The binder covers an exposed strand on a cytokinin riboside 5'-monophosphate phosphoribohydrolase from Aerococcaceae, along with the loops and short helical stretch leading into it. In the starting design, a 64-residue minibinder, the fourth strand pairs with this target strand while the first helix lies alongside.

Target sequence: MNILVYCGANPGKDPLYAQAARDLGQWLARSGHRLVYGGGRTGLMGILADEVLDQGAEVYGVMPAFLKDKEIAHSGLSHLEIVETMAERKARMLALSDACLALPGGPGTLEEISEAISLARLGQSDRPCAFLNVADYYRPMQELFANMCQAGFLAQEDYERIFFIDDLADLDQILSNYQVRQVRSYDRLTDQ

Starting binder: GSSRMEKYLEEILEYFRDNGYEIEEVEDKEDNSTYYYIYEDGKEVYAIIVSKNGSSTIITIDNR

Structure prediction before any mutation:
Amino acid sequence: MNILVYCGANPGKDPLYAQAARDLGQWLARSGHRLVYGGGRTGLMGILADEVLDQGAEVYGVMPAFLKDKEIAHSGLSHLEIVETMAERKARMLALSDACLALPGGPGTLEEISEAISLARLGQSDRPCAFLNVADYYRPMQELFANMCQAGFLAQEDYERIFFIDDLADLDQILSNYQVRQVRSYDRLTDQ
Amino acid sequence: GSSRMEKYLEEILEYFRDNGYEIEEVEDKEDNSTYYYIYEDGKEVYAIIVSKNGSSTIITIDNR
């Protein structure tokens, strides 16, 4: 499967973040998956891509044209798309992928995984979305989604389709069992 | 050309020419795509596909 990973452009302060990126890269290769990512060479993004390539697995990148890296043709990427805008970059990364996973990152990572989640809720995507909870980094996020549900801004069934995992074996289970969300509003009334 | 994508494409192609690669340009009129096949010592090593996504241009680099 093609796994889209969102993560930080820096490695963060805890060495467990970089170790999780390396572990994920090894897991992707061992499991026969392919990495889809934003094409960056720094931080967790670079660590992850380098590890997948070092393991001999395929890496698909999507970059905007304004990042004038002439050596990109020697990157070793199996497939590289160069697009005009950041919005197109996000759309192409999703189009190439079967599932979305967030490693630790900043506001850009949050924006990206939140968009993927929103598209899945609206029936515009059939991609499972998960957070890899490295050193409890995403526990506050999980609590926020639970609060959204309790406060009535997120349906319980939608909350249950947003995954927080501690172990990559759980991702295998999610990928095997994931069912595409049925849009409930208008079409359900016509189906009876 | 005047667009960033056209300039970036020329920079990529110039990089390959300057490093001794041979380039074969083929236009697919049905897709409105242009293919640049990149050869090292007669072996195809890359393909560059210039295509459209709506009104936008995508440059794809495939490692062969």

All structures and effects on binding here are computed rather than measured, reflecting how a structure prediction model judges the interface.

Residues numbered up to 64 below belong to the binder, and all higher numbers belong to the target. At the start, binder T57, I59, I61 and N63 use their backbones to hydrogen bond with target E84, I82, L80 and S78, respectively. From the helix, M5 and Y8 meet I82, Y15 meets H74, and F16 meets A73. Each trial modifies the parent sequence, meaning the best design so far, and is compared with it.

## Trial 1: Y8F+F16I

Y8F+F16I gives a poorer predicted binder. Without the tyrosine hydroxyl, helix position 8 cannot hydrogen bond to the target's D69 backbone, and it trades A65 for K68. I16 loses hold of A73, and neighbouring Y15 leaves H74. New contacts with target R188 and L189 apparently do not compensate for the loosened helix.

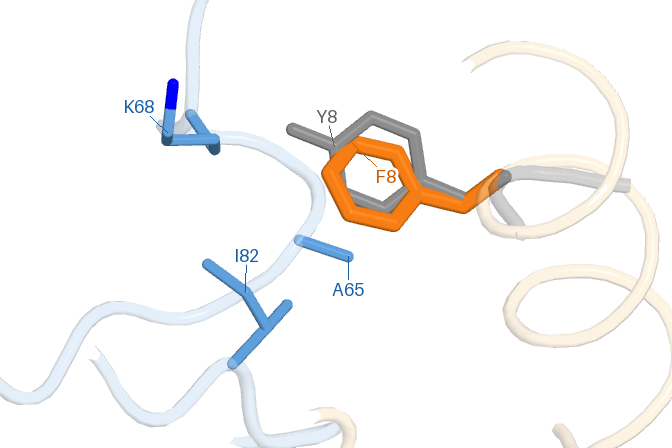
Y8F near target A65, K68 and I82, with the old binder laid onto the new pose, the old side chain gray, the new one orange and target residues blue. Throughout, dashed lines are the polar contacts of just the one model drawn; the description keeps to bonds found in a majority of the models.

## Trial 2: I61V+D62Y

With I61V+D62Y, the design is less likely to bind, by the model. On the pairing strand, the shorter V61 keeps its backbone bond to target L80 but rests against I72 instead of L80. Y62 lies against H79 without the hydrogen bond that aspartate makes. Either change could be responsible.

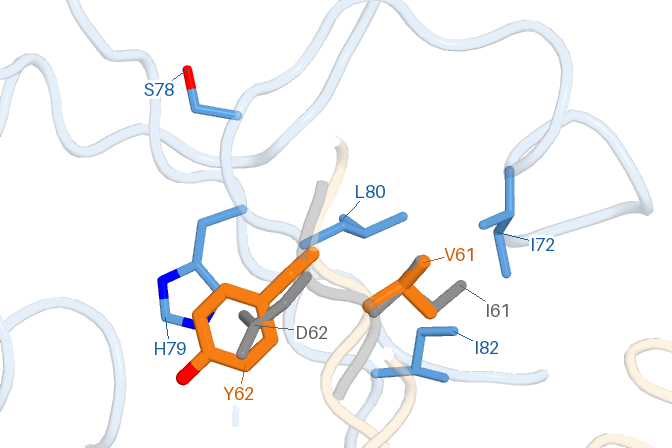
I61V+D62Y with target I72, S78, H79, L80 and I82.

## Trial 3: S56Y+D62H

The strand substitutions S56Y+D62H make a poorer predicted binder. In the parent sequence, S56 hydrogen bonds to target E88 and D62 to H79. The new rings touch the same partners but form neither bond, which suggests that their bulk is an inadequate replacement.

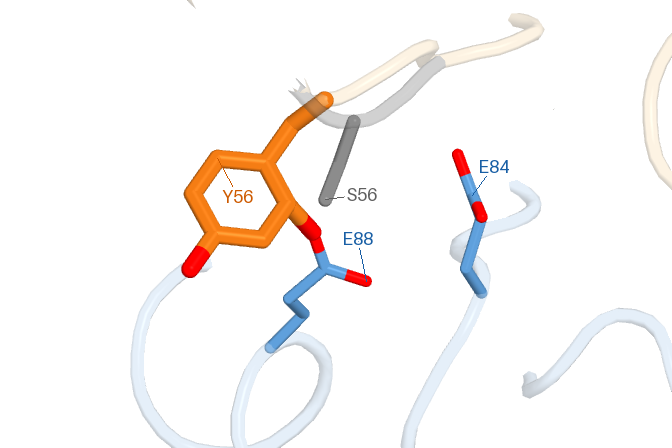
S56Y beside target E84 and E88.

## Trial 4: F16V+D62E

The model rates F16V+D62E as less likely to bind. Valine gives up the helix's contact with target A73, probably because it lacks the reach of a ring. Glutamate retains the charge of D62 but is one carbon longer, and it only grazes S78 and H79, with no hydrogen bond.

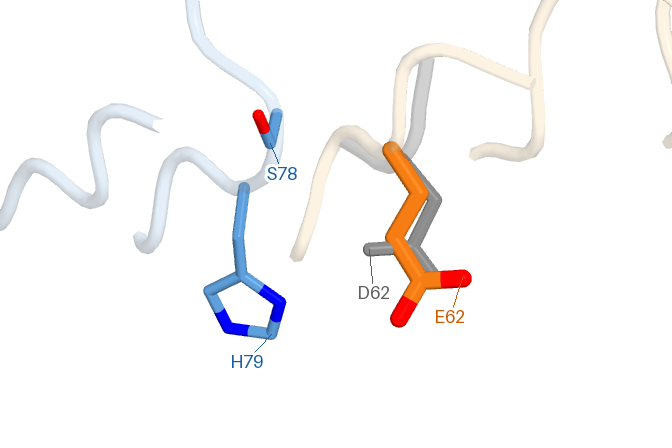
D62E beside target S78 and H79.

## Trial 5: Y15S+I61T

Y15S+I61T yields a far poorer predicted binder. The model cannot place it reliably, so there are no new contacts to read. In the parent sequence, Y15 lies against and hydrogen bonds to target H74, while I61 sits against L80. Small polar replacements plausibly weaken the helix and strand contacts together.

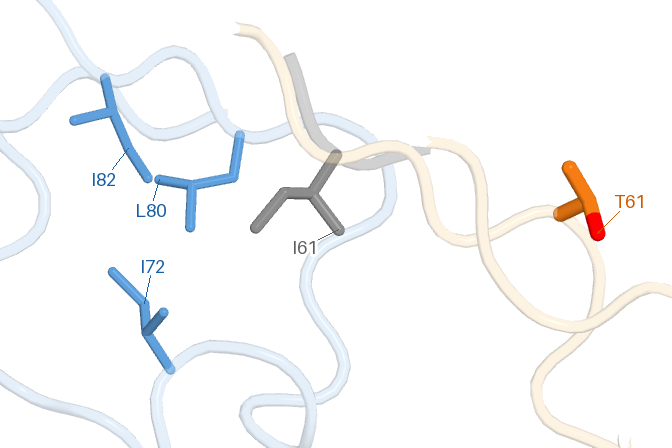
I61T laid onto the earlier design's pose, near target I72, L80 and I82.

## Trial 6: R4E+I59L

After R4E+I59L, predicted binding is about the same, and neither substitution is kept. Leucine preserves both the backbone bond and the side-chain contact with target I82, so position 59 seems to accept a similar hydrophobic shape. On the helix, R4 has no steady partner and E4 merely brushes K68.

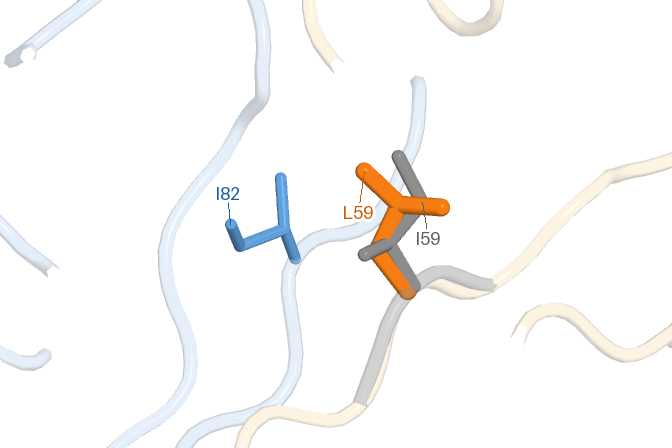
I59L against target I82.

## Trial 7: Y15T+T57K

Y15T+T57K is much less likely to bind, by the model. K57 keeps the strand's bond to target E84, as a backbone interaction can. T15, however, loses both the packing and the hydrogen bond with H74, and binder Y8 lets go of A65 and D69. The losses point toward the helix substitution, though it is not tested alone.

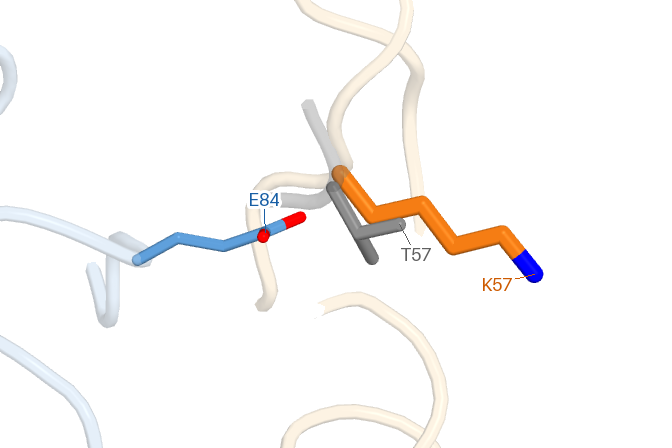
T57K beside target E84.

## Trial 8: I59Q+N63L

A far poorer predicted binder results from I59Q+N63L, and its placement is uncertain. Both original residues pair with the target strand, I59 at I82 and N63 at S78. The substitutions would put a polar amide against a hydrophobic side chain and a hydrocarbon beside a serine, and either mismatch may contribute.

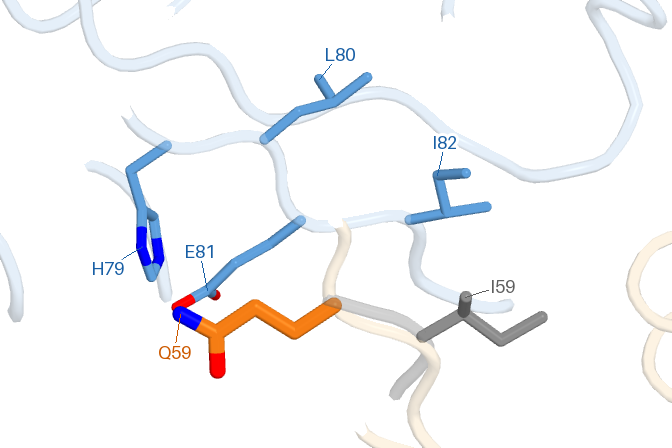
I59Q laid onto the earlier design's pose, along target H79, L80, E81 and I82.

## Trial 9: E11D+S56R

E11D+S56R leaves the design less likely to bind, by the model. R56 gains a salt bridge to target E84 but gives up serine's hydrogen bond to E88, and D11 loses a faint helix contact with K70. The binder also shifts, and its Y8 leaves A65 and D69. A new salt bridge need not improve the interface as a whole.

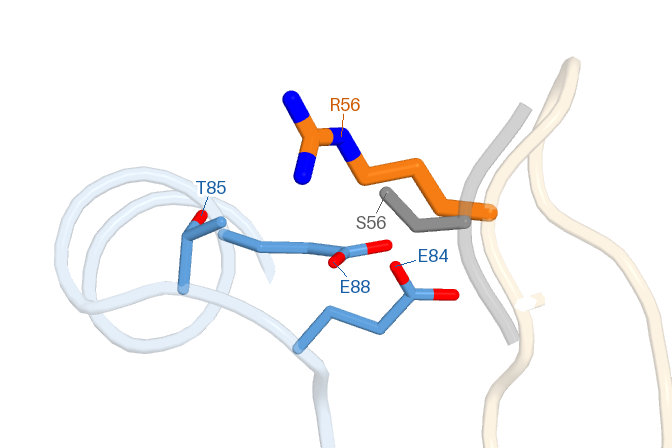
S56R near target E84, T85 and E88, with the old binder laid onto the new pose.

## Trial 10: I61S+N63K

The I61S+N63K variant is a much poorer predicted binder, with no dependable arrangement on the target. Serine removes most of the hydrophobic side chain that meets target L80, while lysine brings a charge near S78. The lost hydrophobic contact is a plausible cause, given the similar result with I61T in trial 5.

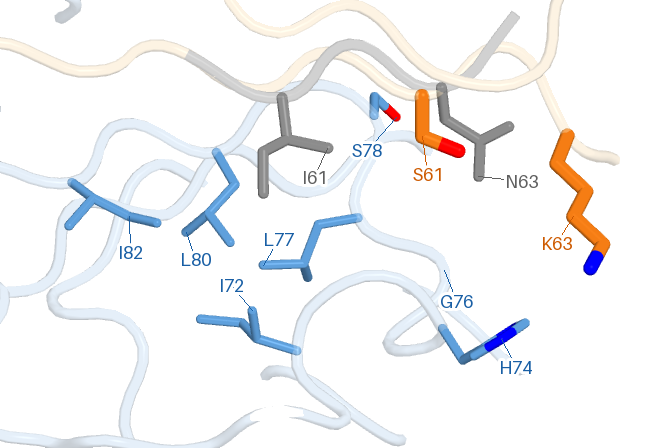
I61S+N63K laid onto the earlier design's pose, near target residues including I72, S78, L80 and I82.

## Trial 11: M5F+I61F

By the model, M5F+I61F is far less likely to bind, and no trustworthy complex emerges. In the parent sequence, flexible M5 lies across target I82, V83 and E84, and I61 meets L80. Both positions stay hydrophobic, so the difficulty may be fitting a large, rigid ring at one or both.

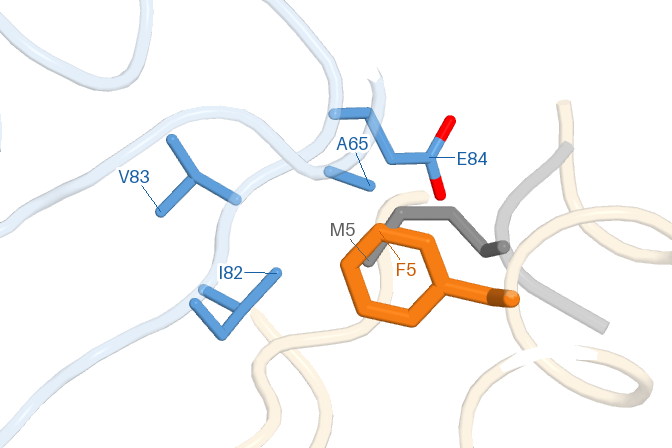
M5F near target A65, I82, V83 and E84.

## Trial 12: F16Y+N63K

F16Y+N63K is a better predicted binder and becomes the parent sequence. Y16 keeps a ring against target A73 and adds a hydrogen bond to that residue's backbone. K63 retains asparagine's backbone bond and contact with S78, and binder T60 gains contact with E81. The new bond is a possible source of the gain. Since lysine is tolerated here, I61S looks the likelier problem in trial 10.

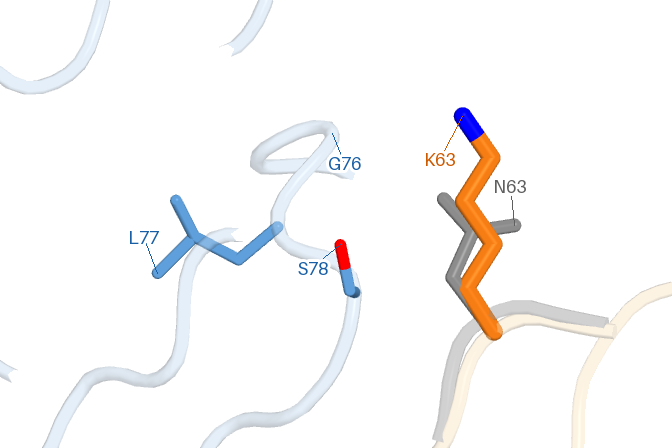
N63K near target G76, L77 and S78, with the old binder laid onto the new pose.

## Trial 13: Y16F+T60I

Y16F+T60I is about as likely to bind as the parent sequence, by the model, and is not carried forward. F16 still touches target A73 but lacks the hydrogen bond. On the strand, I60 keeps E81 and Y186 while losing H79. Either the tyrosine hydroxyl matters little or I60 offsets its removal.

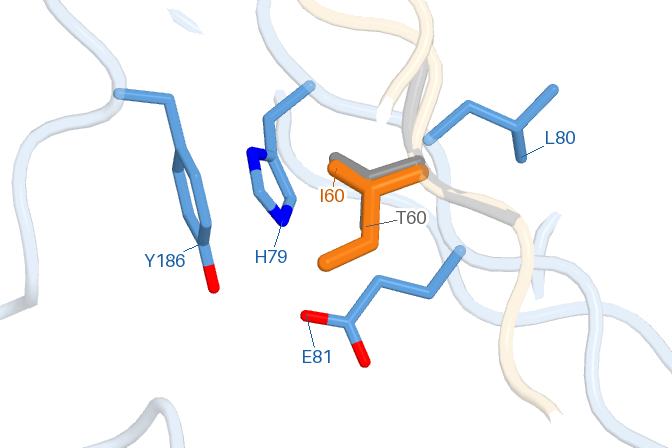
T60I among target H79, L80, E81 and Y186.

## Trial 14: Y8V+I48V

Y8V+I48V makes binding more likely, by the model, and both substitutions are kept. V8 holds on to target K68 and I82 but releases A65, which binder R4 now touches. Position 48, on the third strand, has no steady target contact before or after. A ring seems unnecessary at position 8, but the contacts do not clearly explain the gain.

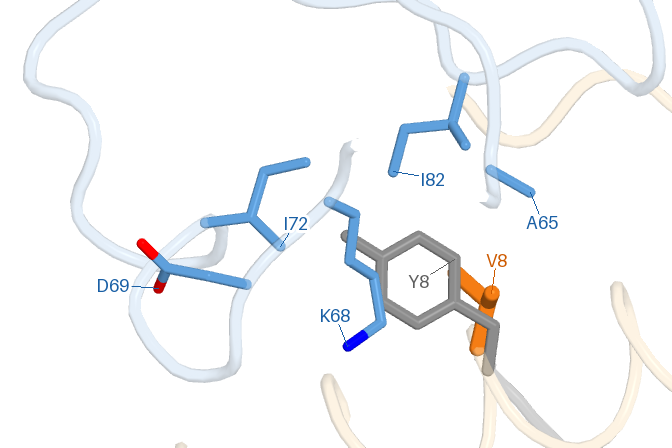
Y8V among target A65, K68, D69, I72 and I82.

## Trial 15: I61L+D62I

Predicted binding is essentially unchanged by I61L+D62I, so the parent sequence stays. L61 keeps the backbone bond to target L80 and adds contacts with A73 and I82. I62 settles against H79 and Y186, whereas D62 in this parent sequence only skims S78 and H79. Extra contacts do not necessarily bring a better prediction.

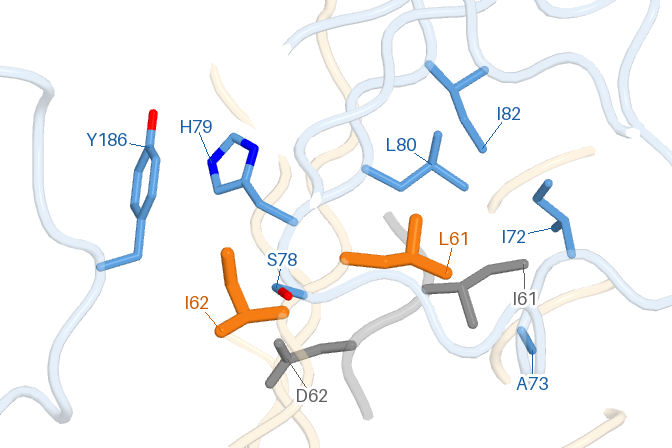
I61L+D62I with target I72, A73, S78, H79, L80, I82 and Y186.

## Trial 16: Y16N+I61F

Y16N+I61F produces a far poorer predicted binder. N16 loses both interactions with target A73. F61 keeps its backbone bond and touches L80 and I82, but binder V8 and I59 lose I82, and I12 loses I72. The ring may crowd its neighbours off this hydrophobic patch, which would also fit trial 11.

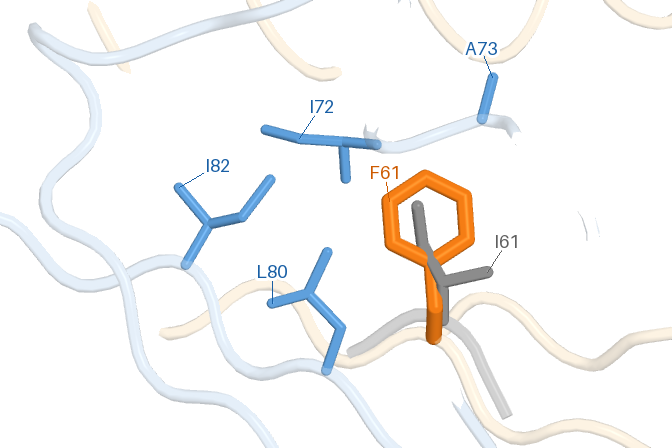
I61F among target I72, A73, L80 and I82.

## Trial 17: Y15T+I58Y

The model finds Y15T+I58Y less likely to bind. T15 touches target A73 but no longer H74, which binder Y46 now meets. On the strand, Y58 keeps isoleucine's contacts with E81 and V83 but loses R92. Either loss may count, and the first echoes trial 7.

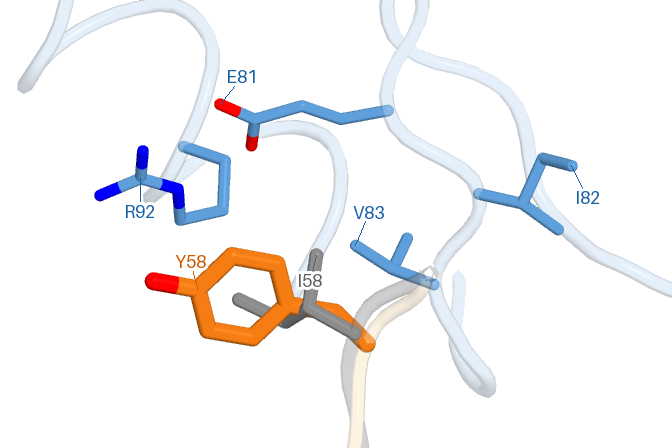
I58Y near target E81, I82, V83 and R92.

## Trial 18: E11Q+D62I

E11Q+D62I gives a better predicted binder, and both substitutions are kept. Q11 exchanges a salt bridge with target K68 for glancing contacts along the loop from F66 to D69. I62 replaces aspartate's faint contacts with packing against H79 and Y186, and binder K63 reaches G76. A hydrocarbon plausibly suits those two rings, but D62I brings no net gain alongside I61L in trial 15, so the credit stays with the pair.

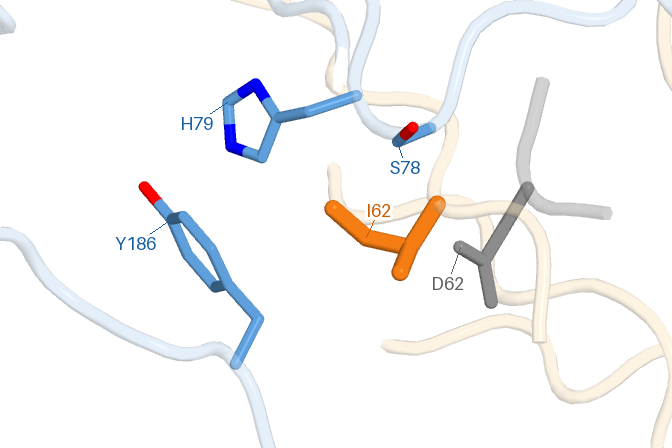
D62I beside target S78, H79 and Y186.

## The resulting design

The best design comes from trial 18 and carries Y8V+E11Q+F16Y+I48V+D62I+N63K. It is a far better predicted binder than the start, and its interface is modelled with confidence.

Final binder: GSSRMEKVLEQILEYYRDNGYEIEEVEDKEDNSTYYYIYEDGKEVYAVIVSKNGSSTIITIIKR

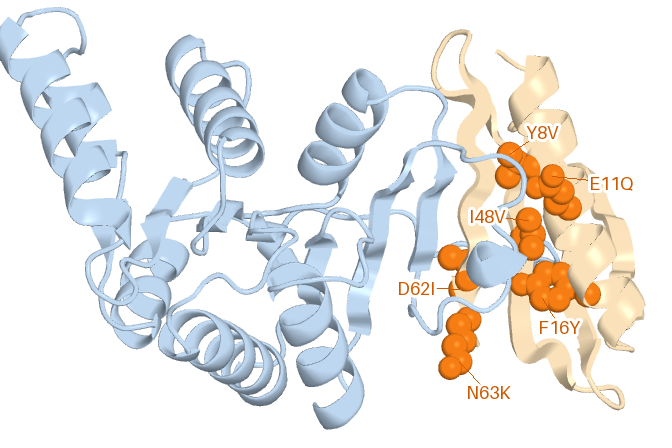
The whole final complex, with the target pale blue, the binder pale orange and side chains that differ from the start shown as orange spheres.

## What this target wants

The predictions favor a binder strand paired with target S78 to E84 through the backbones of positions 57, 59, 61 and 63. Side-chain preferences are inferences, because every trial changes two residues. Isoleucine or leucine suits positions 59 and 61, beside target I82 and L80. Variants with polar residues at either position, or phenylalanine at 61, fare far worse, and the one with valine at 61 also falls behind. Serine at 56 keeps a hydrogen bond to E88 that tyrosine and arginine lose. At 62, isoleucine fits against H79 and Y186, while tyrosine, histidine and glutamate appear only in poorer predicted binders.

On the helix, the predictions favor tyrosine at 15 for target H74, and tyrosine or phenylalanine at 16 for A73. M5 and a compact V8 cover I82. The final design also reaches the target's C-terminal loop, with salt bridges from binder E24 and E44 to R188 and from D31 to R184, supported by Y35, Y37 and Y39, although no trial tests these positions. The clearest things to avoid, by the model, are shrinking the aromatic residues at 15 and 16, making 59 or 61 polar, and placing a bulky ring at 61.